The target is a lipoprotein from Enterobacterales, possibly a single domain of it.

Target sequence: MNHYLRAFVISFFLTGCGNHLVFEPNKLPDGYIDQEYYVPITISGGTGPVVDLSYEIHPSNSGLKLVFSEKKYYTKYVYNNFTIEGKPQLQGIVTINIRGGVVASAGQYFEKQYEINIQK

Starting nanobody (VHH), numbered sequentially like the target: ELQLVESGGGLVQAGGSLTVSCAASGFTFSNFPMGWSRQAPGKERELVAAISILGSPAYADTVKGRFTISRDNAKNTLYLQMNSLKPEDTAMYYCAKRILYRGSESYYWGQGTQVTVSG

This is the structural model for those sequences.
Amino acid sequence: MNHYLRAFVISFFLTGCGNHLVFEPNKLPDGYIDQEYYVPITISGGTGPVVDLSYEIHPSNSGLKLVFSEKKYYTKYVYNNFTIEGKPQLQGIVTINIRGGVVASAGQYFEKQYEINIQK
Amino acid sequence: ELQLVESGGGLVQAGGSLTVSCAASGFTFSNFPMGWSRQAPGKERELVAAISILGSPAYADTVKGRFTISRDNAKNTLYLQMNSLKPEDTAMYYCAKRILYRGSESYYWGQGTQVTVSG
């Protein structure tokens, strides 16, 4: 039995741009239930300022939030500097997913996932 | 159960003004950039305005200076104020939640509200 499988593999390689944003710190320290948590974050290494950002925190009732500076570049807020802060309410892993880009063009997008281990 | 519910569309004379709004639910509204797109009959859908999580607006050239996007995070509501309306602004207007995933941009849209500009 001869299988002429003509696999048309048109792979759309989304080749990532050569510029990678750097998140400092790369990993987050552990937190503790009902203790103040405060970690400044810096995004660097882009071709311009971060002007586009969205994020999710899971679980949403973690007791943690992102707090952004009101710094602007011309008329746009910039998101290169923020803090992760609050008082954790739940033991376990808190996941923070951050997505964004430096311009409105299809130039430089990023995704960053942070995990925080919350101990008793 | 993410929902975007547009309202405030209607018939308006050329040169007039109209505000459309979008009630959002099922996600943390303040954490996401939002936008307005429109689609006229026989045309492609186009993004006409966008707003960042802290309120930085951006506009398509075709509407810049006439349209104003705003958000009220306390009410989970997005607005589009449309001034100096032209017949070419006639379209179904959609509230858009921007989704950026693996370097790709996509949108979740509501049901839309019709804006008709007669002239």

All structures and changes in binding described here are computational predictions, and none has been checked by experiment.

## Variant 1: Asn31 to Val

Mutating the binder's Asn31 to Val makes predicted affinity fall sharply. In the starting design, which serves as the first template, this CDR1 residue lies against target Tyr55 and forms hydrogen bonds with it, including one between the two backbones. The variant has no reliable modelled pose. Valine's side chain cannot form hydrogen bonds, which probably accounts for part of the loss.

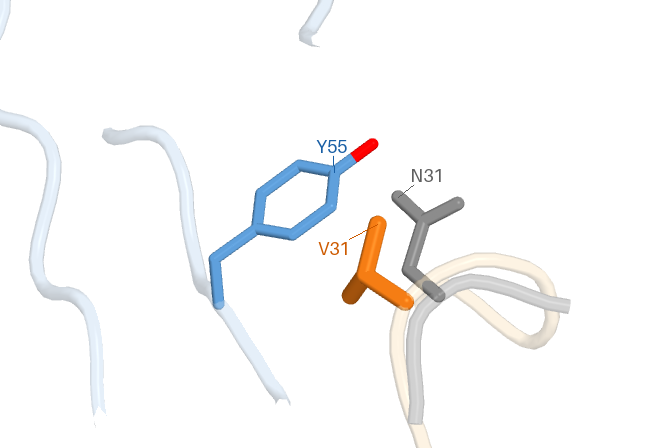
Asn31 to Val beside target Tyr55, with the old side chain in gray, the new one in orange and target residues in blue. Only one of the repeated predictions is pictured each time, with dashes for its possible hydrogen bonds; some don't hold up in repeat predictions, and the text doesn't count them.

## Variant 2: Ser56 to Thr

With Ser56 changed to Thr in CDR2, predicted affinity is about the same, and the template stays. Serine hydrogen-bonds to the backbone of target Tyr77, whereas threonine rests against target Lys76. Binder Leu54 also loses its backbone hydrogen bond to target Tyr79, so the new packing may be offsetting the lost polar contacts.

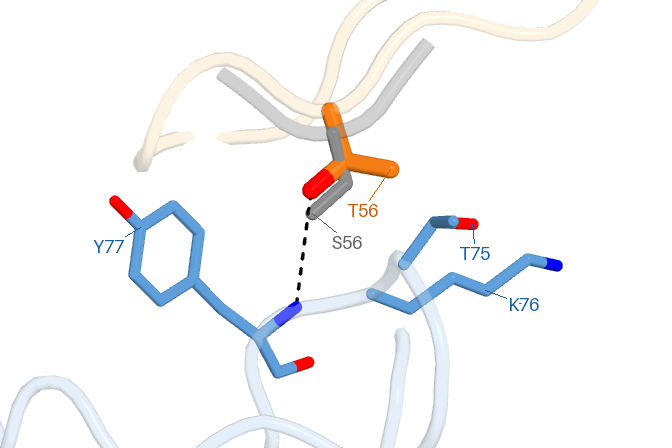
Ser56 to Thr, with target Thr75, Lys76 and Tyr77.

## Variant 3: Leu54 to Val

Leu54 to Val is far inferior by the score. The CDR2 leucine sits against target Tyr77 and Tyr79, and its backbone hydrogen-bonds to the latter. With valine, the binder cannot be placed with confidence. Both side chains are hydrophobic, which suggests that these tyrosines also call for leucine's reach and shape.

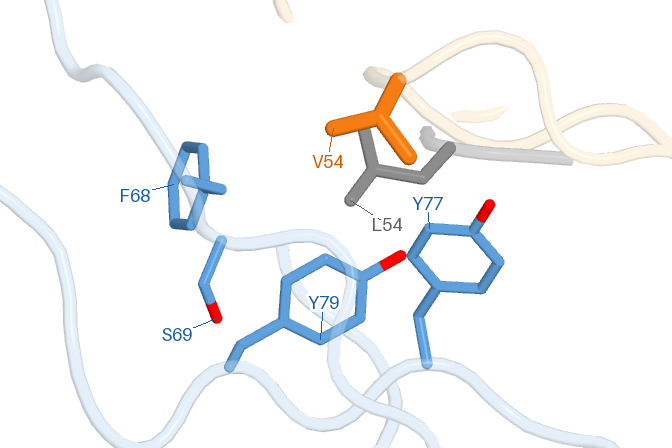
Leu54 to Val, with target Phe68, Ser69, Tyr77 and Tyr79.

## Variant 4: Ala58 to Asp

Replacing Ala58 with Asp raises predicted affinity. The CDR2 alanine only grazes target Lys76, while aspartate forms a salt bridge with it. The gain likely comes from placing a negative charge beside a positive one that is already within reach. This variant becomes the template.

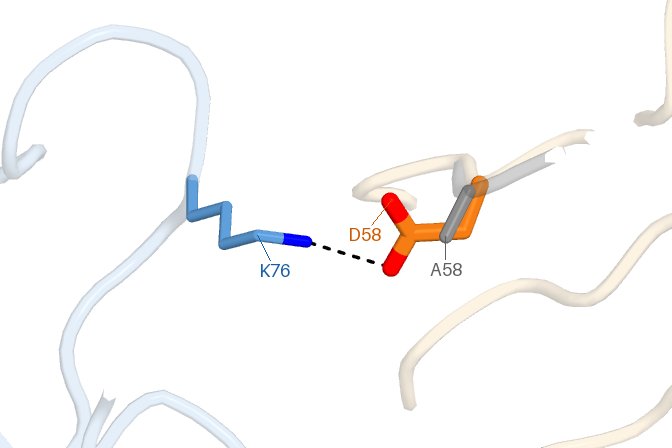
Ala58 to Asp, with target Lys76.

## Variant 5: Asn31 to Asp

When Asn31 becomes Asp, predicted affinity falls steeply. Aspartate keeps the packing and a hydrogen bond with target Tyr55, but the bonds to that residue's backbone disappear. The binder shifts, gaining some contacts elsewhere while its Phe32 leaves target Ser54 and its Ile53 leaves target Tyr55. Aspartate has nearly the shape of asparagine but, like valine, lacks a side-chain hydrogen-bond donor, so the amide appears to be what matters.

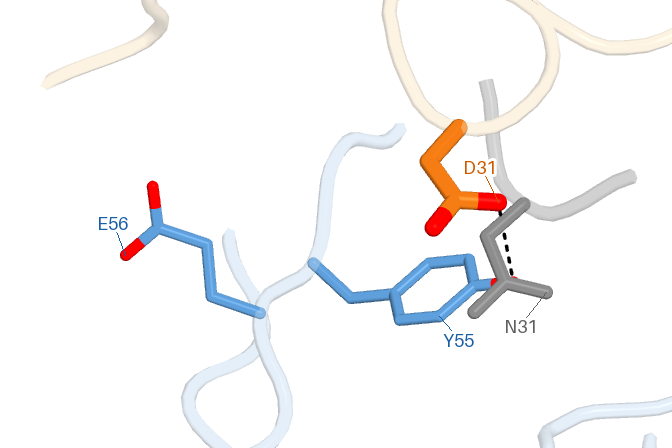
Asn31 to Asp, with target Tyr55 and Glu56.

## Variant 6: Glu105 to Leu

Glu105 to Leu, in CDR3, is level with the template by the score and is not kept. Glutamate lies against target Tyr109 and hydrogen-bonds to it. Leucine, in a shifted pose, hardly reaches that residue. The hydrogen bond may be worth little, as is common where water can take the partner's place.

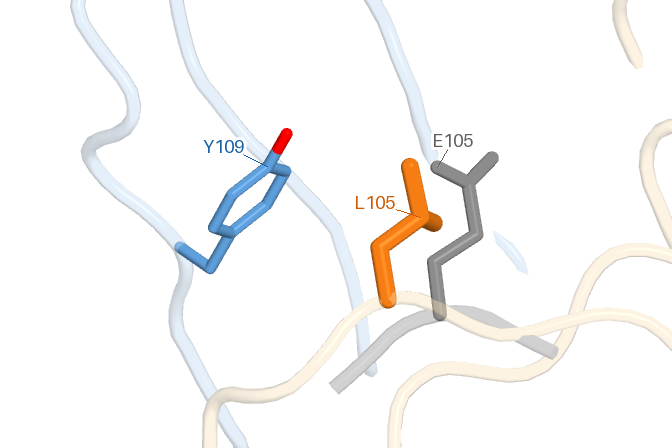
Glu105 to Leu, with target Tyr109.

## Variant 7: Gly103 to Arg

Changing Gly103 to Arg leaves predicted affinity essentially unchanged, so glycine stays. This CDR3 glycine brushes target Gly107 and Tyr109, and arginine finds no lasting partner. The pose moves, with gains and losses elsewhere that may cancel: binder Pro33, for example, trades target Leu53 for target Asp52. A long, charged side chain seems to add little without something to pair with.

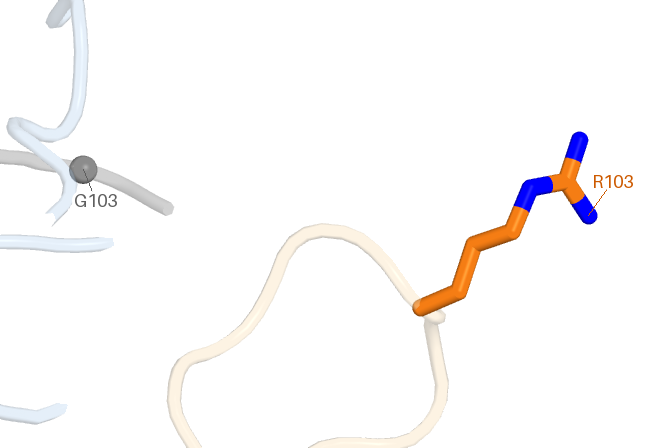
Gly103 to Arg, with the old binder laid onto the new pose and no target residue near enough to draw.

## Variant 8: Ile53 to Val

Shortening the binder's Ile53 to Val brings a large fall in predicted affinity. This CDR2 isoleucine nestles among target Leu53, Tyr55, Phe68 and Tyr79, a hydrophobic and largely aromatic patch. Valine gives up that packing and makes only a backbone hydrogen bond to target Tyr79 as the binder shifts. So large a cost for one carbon suggests that the patch needs to be filled closely.

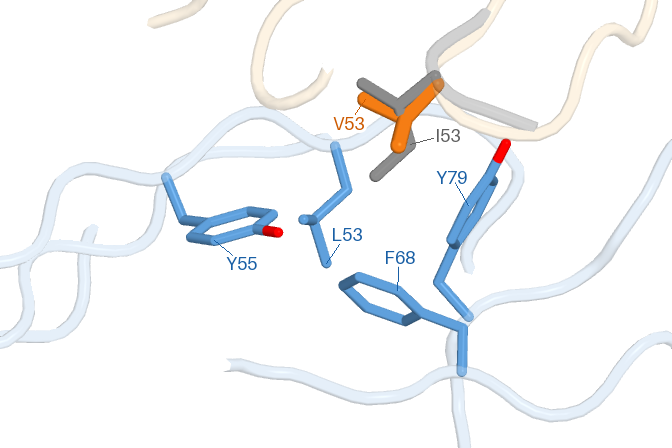
Ile53 to Val, with target Leu53, Tyr55, Phe68 and Tyr79.

## Variant 9: Arg102 to Tyr

Swapping Arg102 for Tyr makes no clear difference by the score, and the template is retained. The CDR3 arginine has only a glancing contact with target Glu111, and tyrosine has no steady contact at all. Although the pose moves and other contacts rearrange, neither side chain appears to contribute much here.

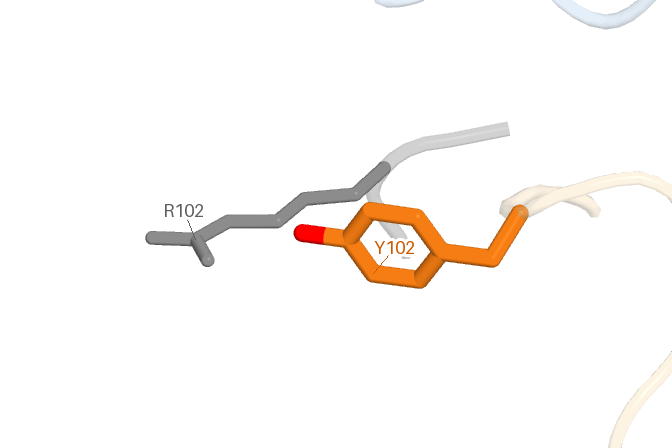
Arg102 to Tyr, with the old binder superimposed on the new pose and no target residue close enough to show.

## Variant 10: Ser56 to Asn

The Ser56 to Asn mutation lowers predicted affinity greatly. Like serine in the current template, asparagine touches target Lys76 and hydrogen-bonds to the backbone of target Tyr77, and it adds packing against that tyrosine. However, the binder shifts, breaking the salt bridge from its Asp58 to target Lys76 and the backbone hydrogen bond from its Leu100 to target Arg99. These indirect losses probably outweigh the local gain.

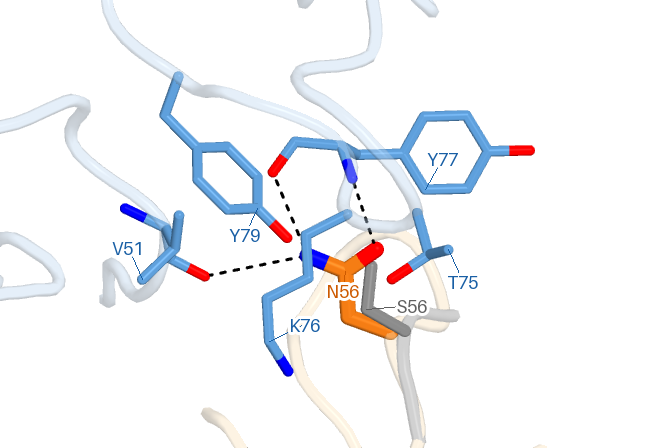
Ser56 to Asn, with target Val51, Thr75, Lys76, Tyr77 and Tyr79.

## Variant 11: Ser56 to Tyr

With Tyr in place of Ser56, the variant is much inferior by the score. Tyrosine hydrogen-bonds to target Glu70 and leans on target Tyr77, but serine's bond to the Tyr77 backbone is gone. In the altered pose, binder Leu54 loses its packing on target Tyr77 and its hydrogen bond to target Tyr79, and binder Leu100 loses its bond to target Arg99. The ring seems to fit only by displacing other contacts.

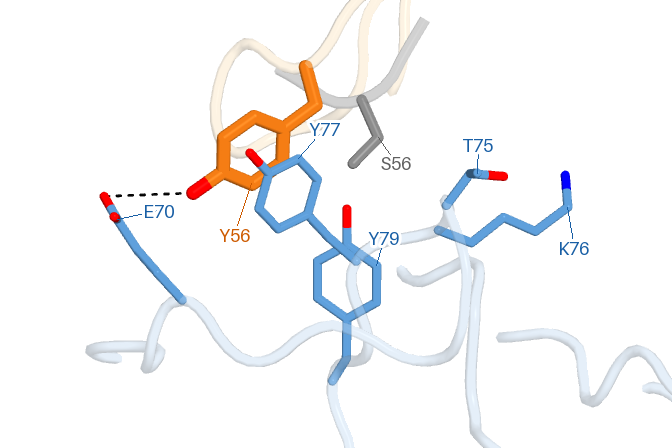
Ser56 to Tyr, with target Glu70, Thr75, Lys76, Tyr77 and Tyr79.

## Variant 12: Ile53 to Trp

Enlarging the binder's Ile53 to Trp sends predicted affinity far down. Isoleucine's fit against target Leu53, Tyr55, Phe68 and Tyr79 gives way to a complex with no dependable pose. Tryptophan is presumably too bulky. Together with the valine result, this points to a site with a narrow tolerance for size.

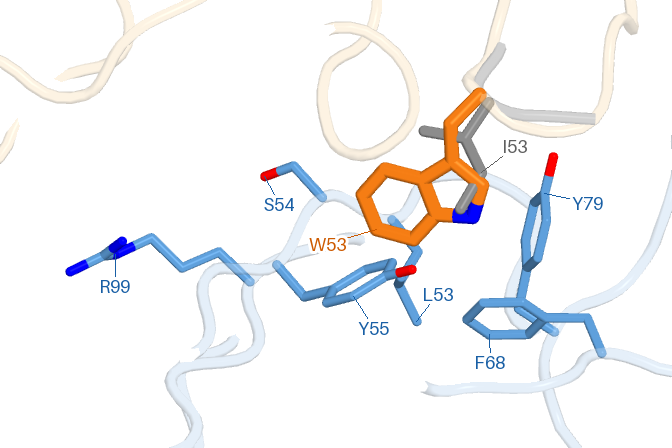
Ile53 to Trp, laid onto the template's pose, with target Leu53, Ser54, Tyr55, Phe68, Tyr79 and Arg99.

## Variant 13: Leu100 to Val

After Leu100 is mutated to Val, predicted affinity holds about steady, and the template keeps leucine. Either CDR3 residue rests on target Arg99, Gly100 and Tyr109 and makes a backbone hydrogen bond to that arginine. The smaller side chain preserves these contacts, which likely explains the tolerance.

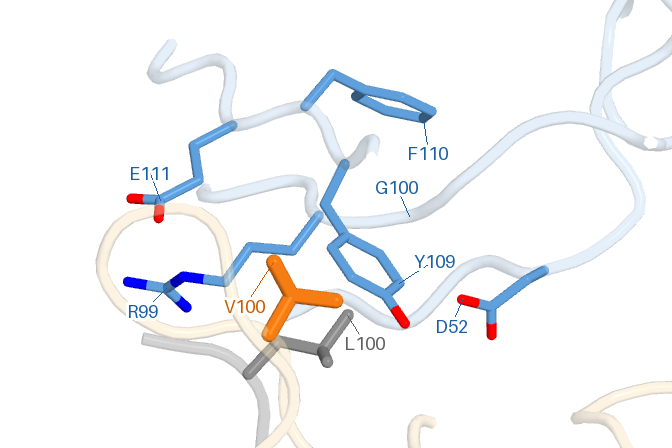
Leu100 to Val, with target Asp52, Arg99, Gly100, Tyr109, Phe110 and Glu111.

## Variant 14: Phe32 to Ala

Trimming Phe32 to Ala causes a steep fall in predicted affinity. The CDR1 ring lies across target Ser54 and Glu56, whereas alanine scarcely reaches the serine. No other contact changes, so the lost ring surface is the likely cause. An aromatic side chain can pack usefully even against polar residues on a strand.

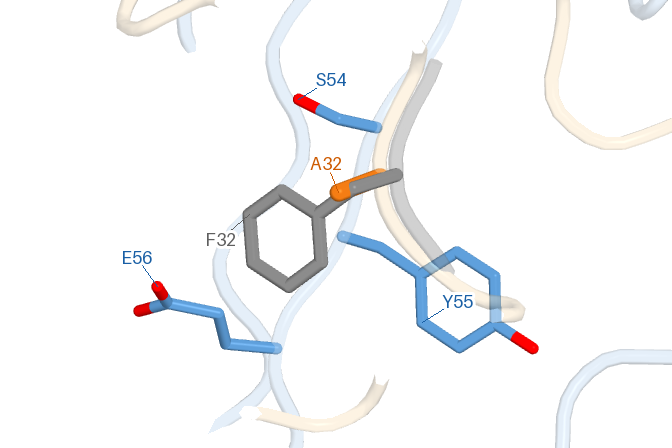
Phe32 to Ala, with target Ser54, Tyr55 and Glu56.

## Variant 15: Ser56 to Trp

Ser56 to Trp is inferior by the score, and by a wide margin. Serine fits against target Lys76 and bonds to the backbone of target Tyr77, but tryptophan yields no trustworthy pose to compare. With threonine tolerated earlier and asparagine, tyrosine and tryptophan all costly, the position seems to have room only for a small residue.

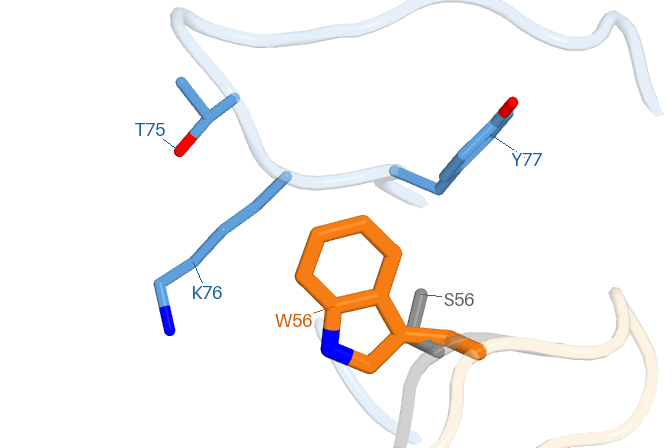
Ser56 to Trp, with target Thr75, Lys76 and Tyr77.

## Variant 16: Leu54 to Phe

On changing Leu54 to Phe, predicted affinity falls heavily. In the template, leucine contacts target Phe68, Tyr77 and Tyr79, while the variant's placement is uncertain. Aromatic neighbours do not guarantee that another ring will fit. Since valine is also costly, leucine's particular shape probably matters more than hydrophobicity alone.

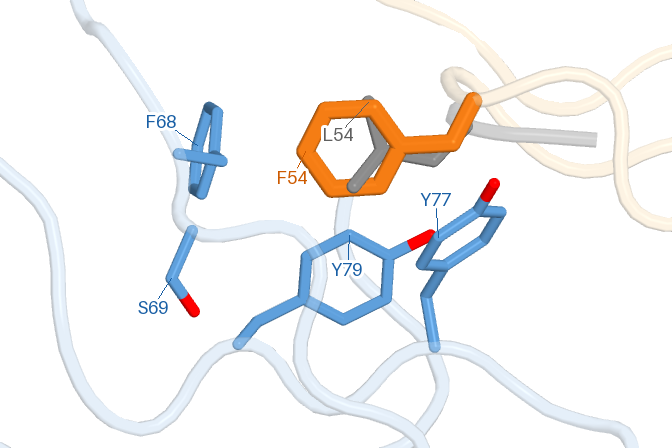
Leu54 to Phe, with target Phe68, Ser69, Tyr77 and Tyr79.

## Variant 17: Leu100 to Phe

Leu100 to Phe is superior by the score. Phenylalanine keeps leucine's packing on target Arg99, Gly100 and Tyr109 and extends to target Asp52 and Leu53. Binder Ser52 also settles against target Tyr79. The broader coverage apparently outweighs the loss, in this model, of the backbone bond to target Arg99 and of binder Pro33's contact with target Leu53. This variant, carrying Asp58 and Phe100, becomes the template.

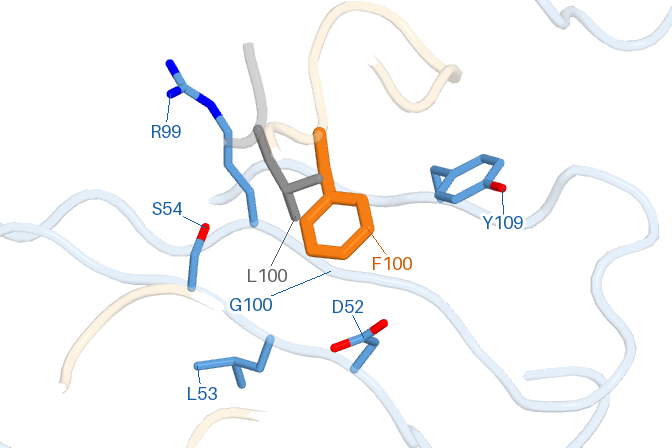
Leu100 to Phe, with target Asp52, Leu53, Ser54, Arg99, Gly100 and Tyr109.

## Variant 18: Tyr101 to Arg

With Tyr101 mutated to Arg in CDR3, predicted affinity falls. Tyrosine only skims target Glu111, and arginine only skims target Tyr109. The binder shifts, and although its Pro33 regains target Leu53, its Arg102 loses a backbone hydrogen bond to target Glu111. Tyrosine may help to position the loop, and it stays in the template.

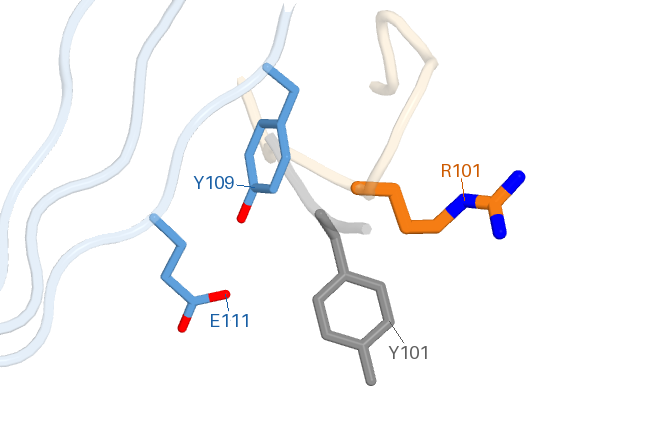
Tyr101 to Arg, with target Tyr109 and Glu111.

## Variant 19: Ser104 to Gly

When Ser104 becomes Gly, predicted affinity rises, and the mutation is kept. Either residue makes only faint contact with target Tyr109, but the neighbouring binder Glu105 now lies against that ring. Glycine allows backbone angles that other residues disfavor and may let CDR3 settle more comfortably, though the contacts alone do not establish the reason.

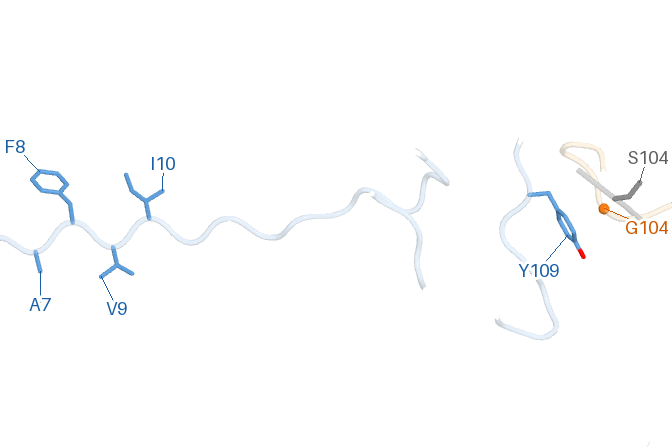
Ser104 to Gly, with target Ala7, Phe8, Val9, Ile10 and Tyr109.

## The resulting design

The best design overall is variant 19, which combines Ala58 to Asp, Leu100 to Phe and Ser104 to Gly. It is far superior to the start by the score. Its interface is modelled with confidence, and here binder Phe100 also makes the backbone hydrogen bond to target Arg99.

Final sequence: ELQLVESGGGLVQAGGSLTVSCAASGFTFSNFPMGWSRQAPGKERELVAAISILGSPDYADTVKGRFTISRDNAKNTLYLQMNSLKPEDTAMYYCAKRIFYRGGESYYWGQGTQVTVSG

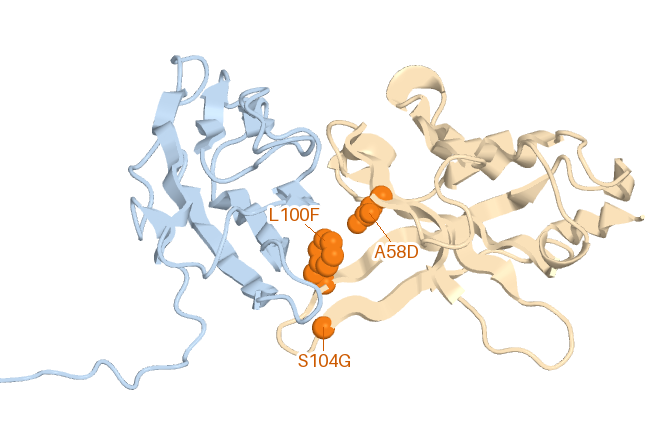
The whole final complex, with the target in pale blue, the binder in pale orange and the side chains that differ from the start as orange spheres.

## What this target wants from a binder

The predictions favor a close fit in CDR1 and CDR2. In CDR1, that means the amide of Asn31 hydrogen-bonding to target Tyr55 and the ring of Phe32 covering target Ser54 and Glu56. In CDR2, it means medium-sized aliphatic side chains, Ile53 and Leu54, against the target's aromatic patch around Phe68 and Tyr79. They are supported by a small hydroxyl-bearing residue at binder position 56 and an aspartate at 58 to pair with target Lys76.

CDR3 allows more variation. Its Arg98 forms a salt bridge with target Asp52 in both the starting and final models, though no variant tests it. Binder position 100 accepts each hydrophobic side chain tried and does best with phenylalanine, while glycine is preferred at 104. The mutations tried at 102, 103 and 105 make little difference.

The predictions argue against removing the binder's amide at 31 or ring at 32, shrinking or enlarging its residues at 53 and 54, going larger than threonine at 56, and placing arginine at 101. They favor added contacts that leave the binder's existing pose in place.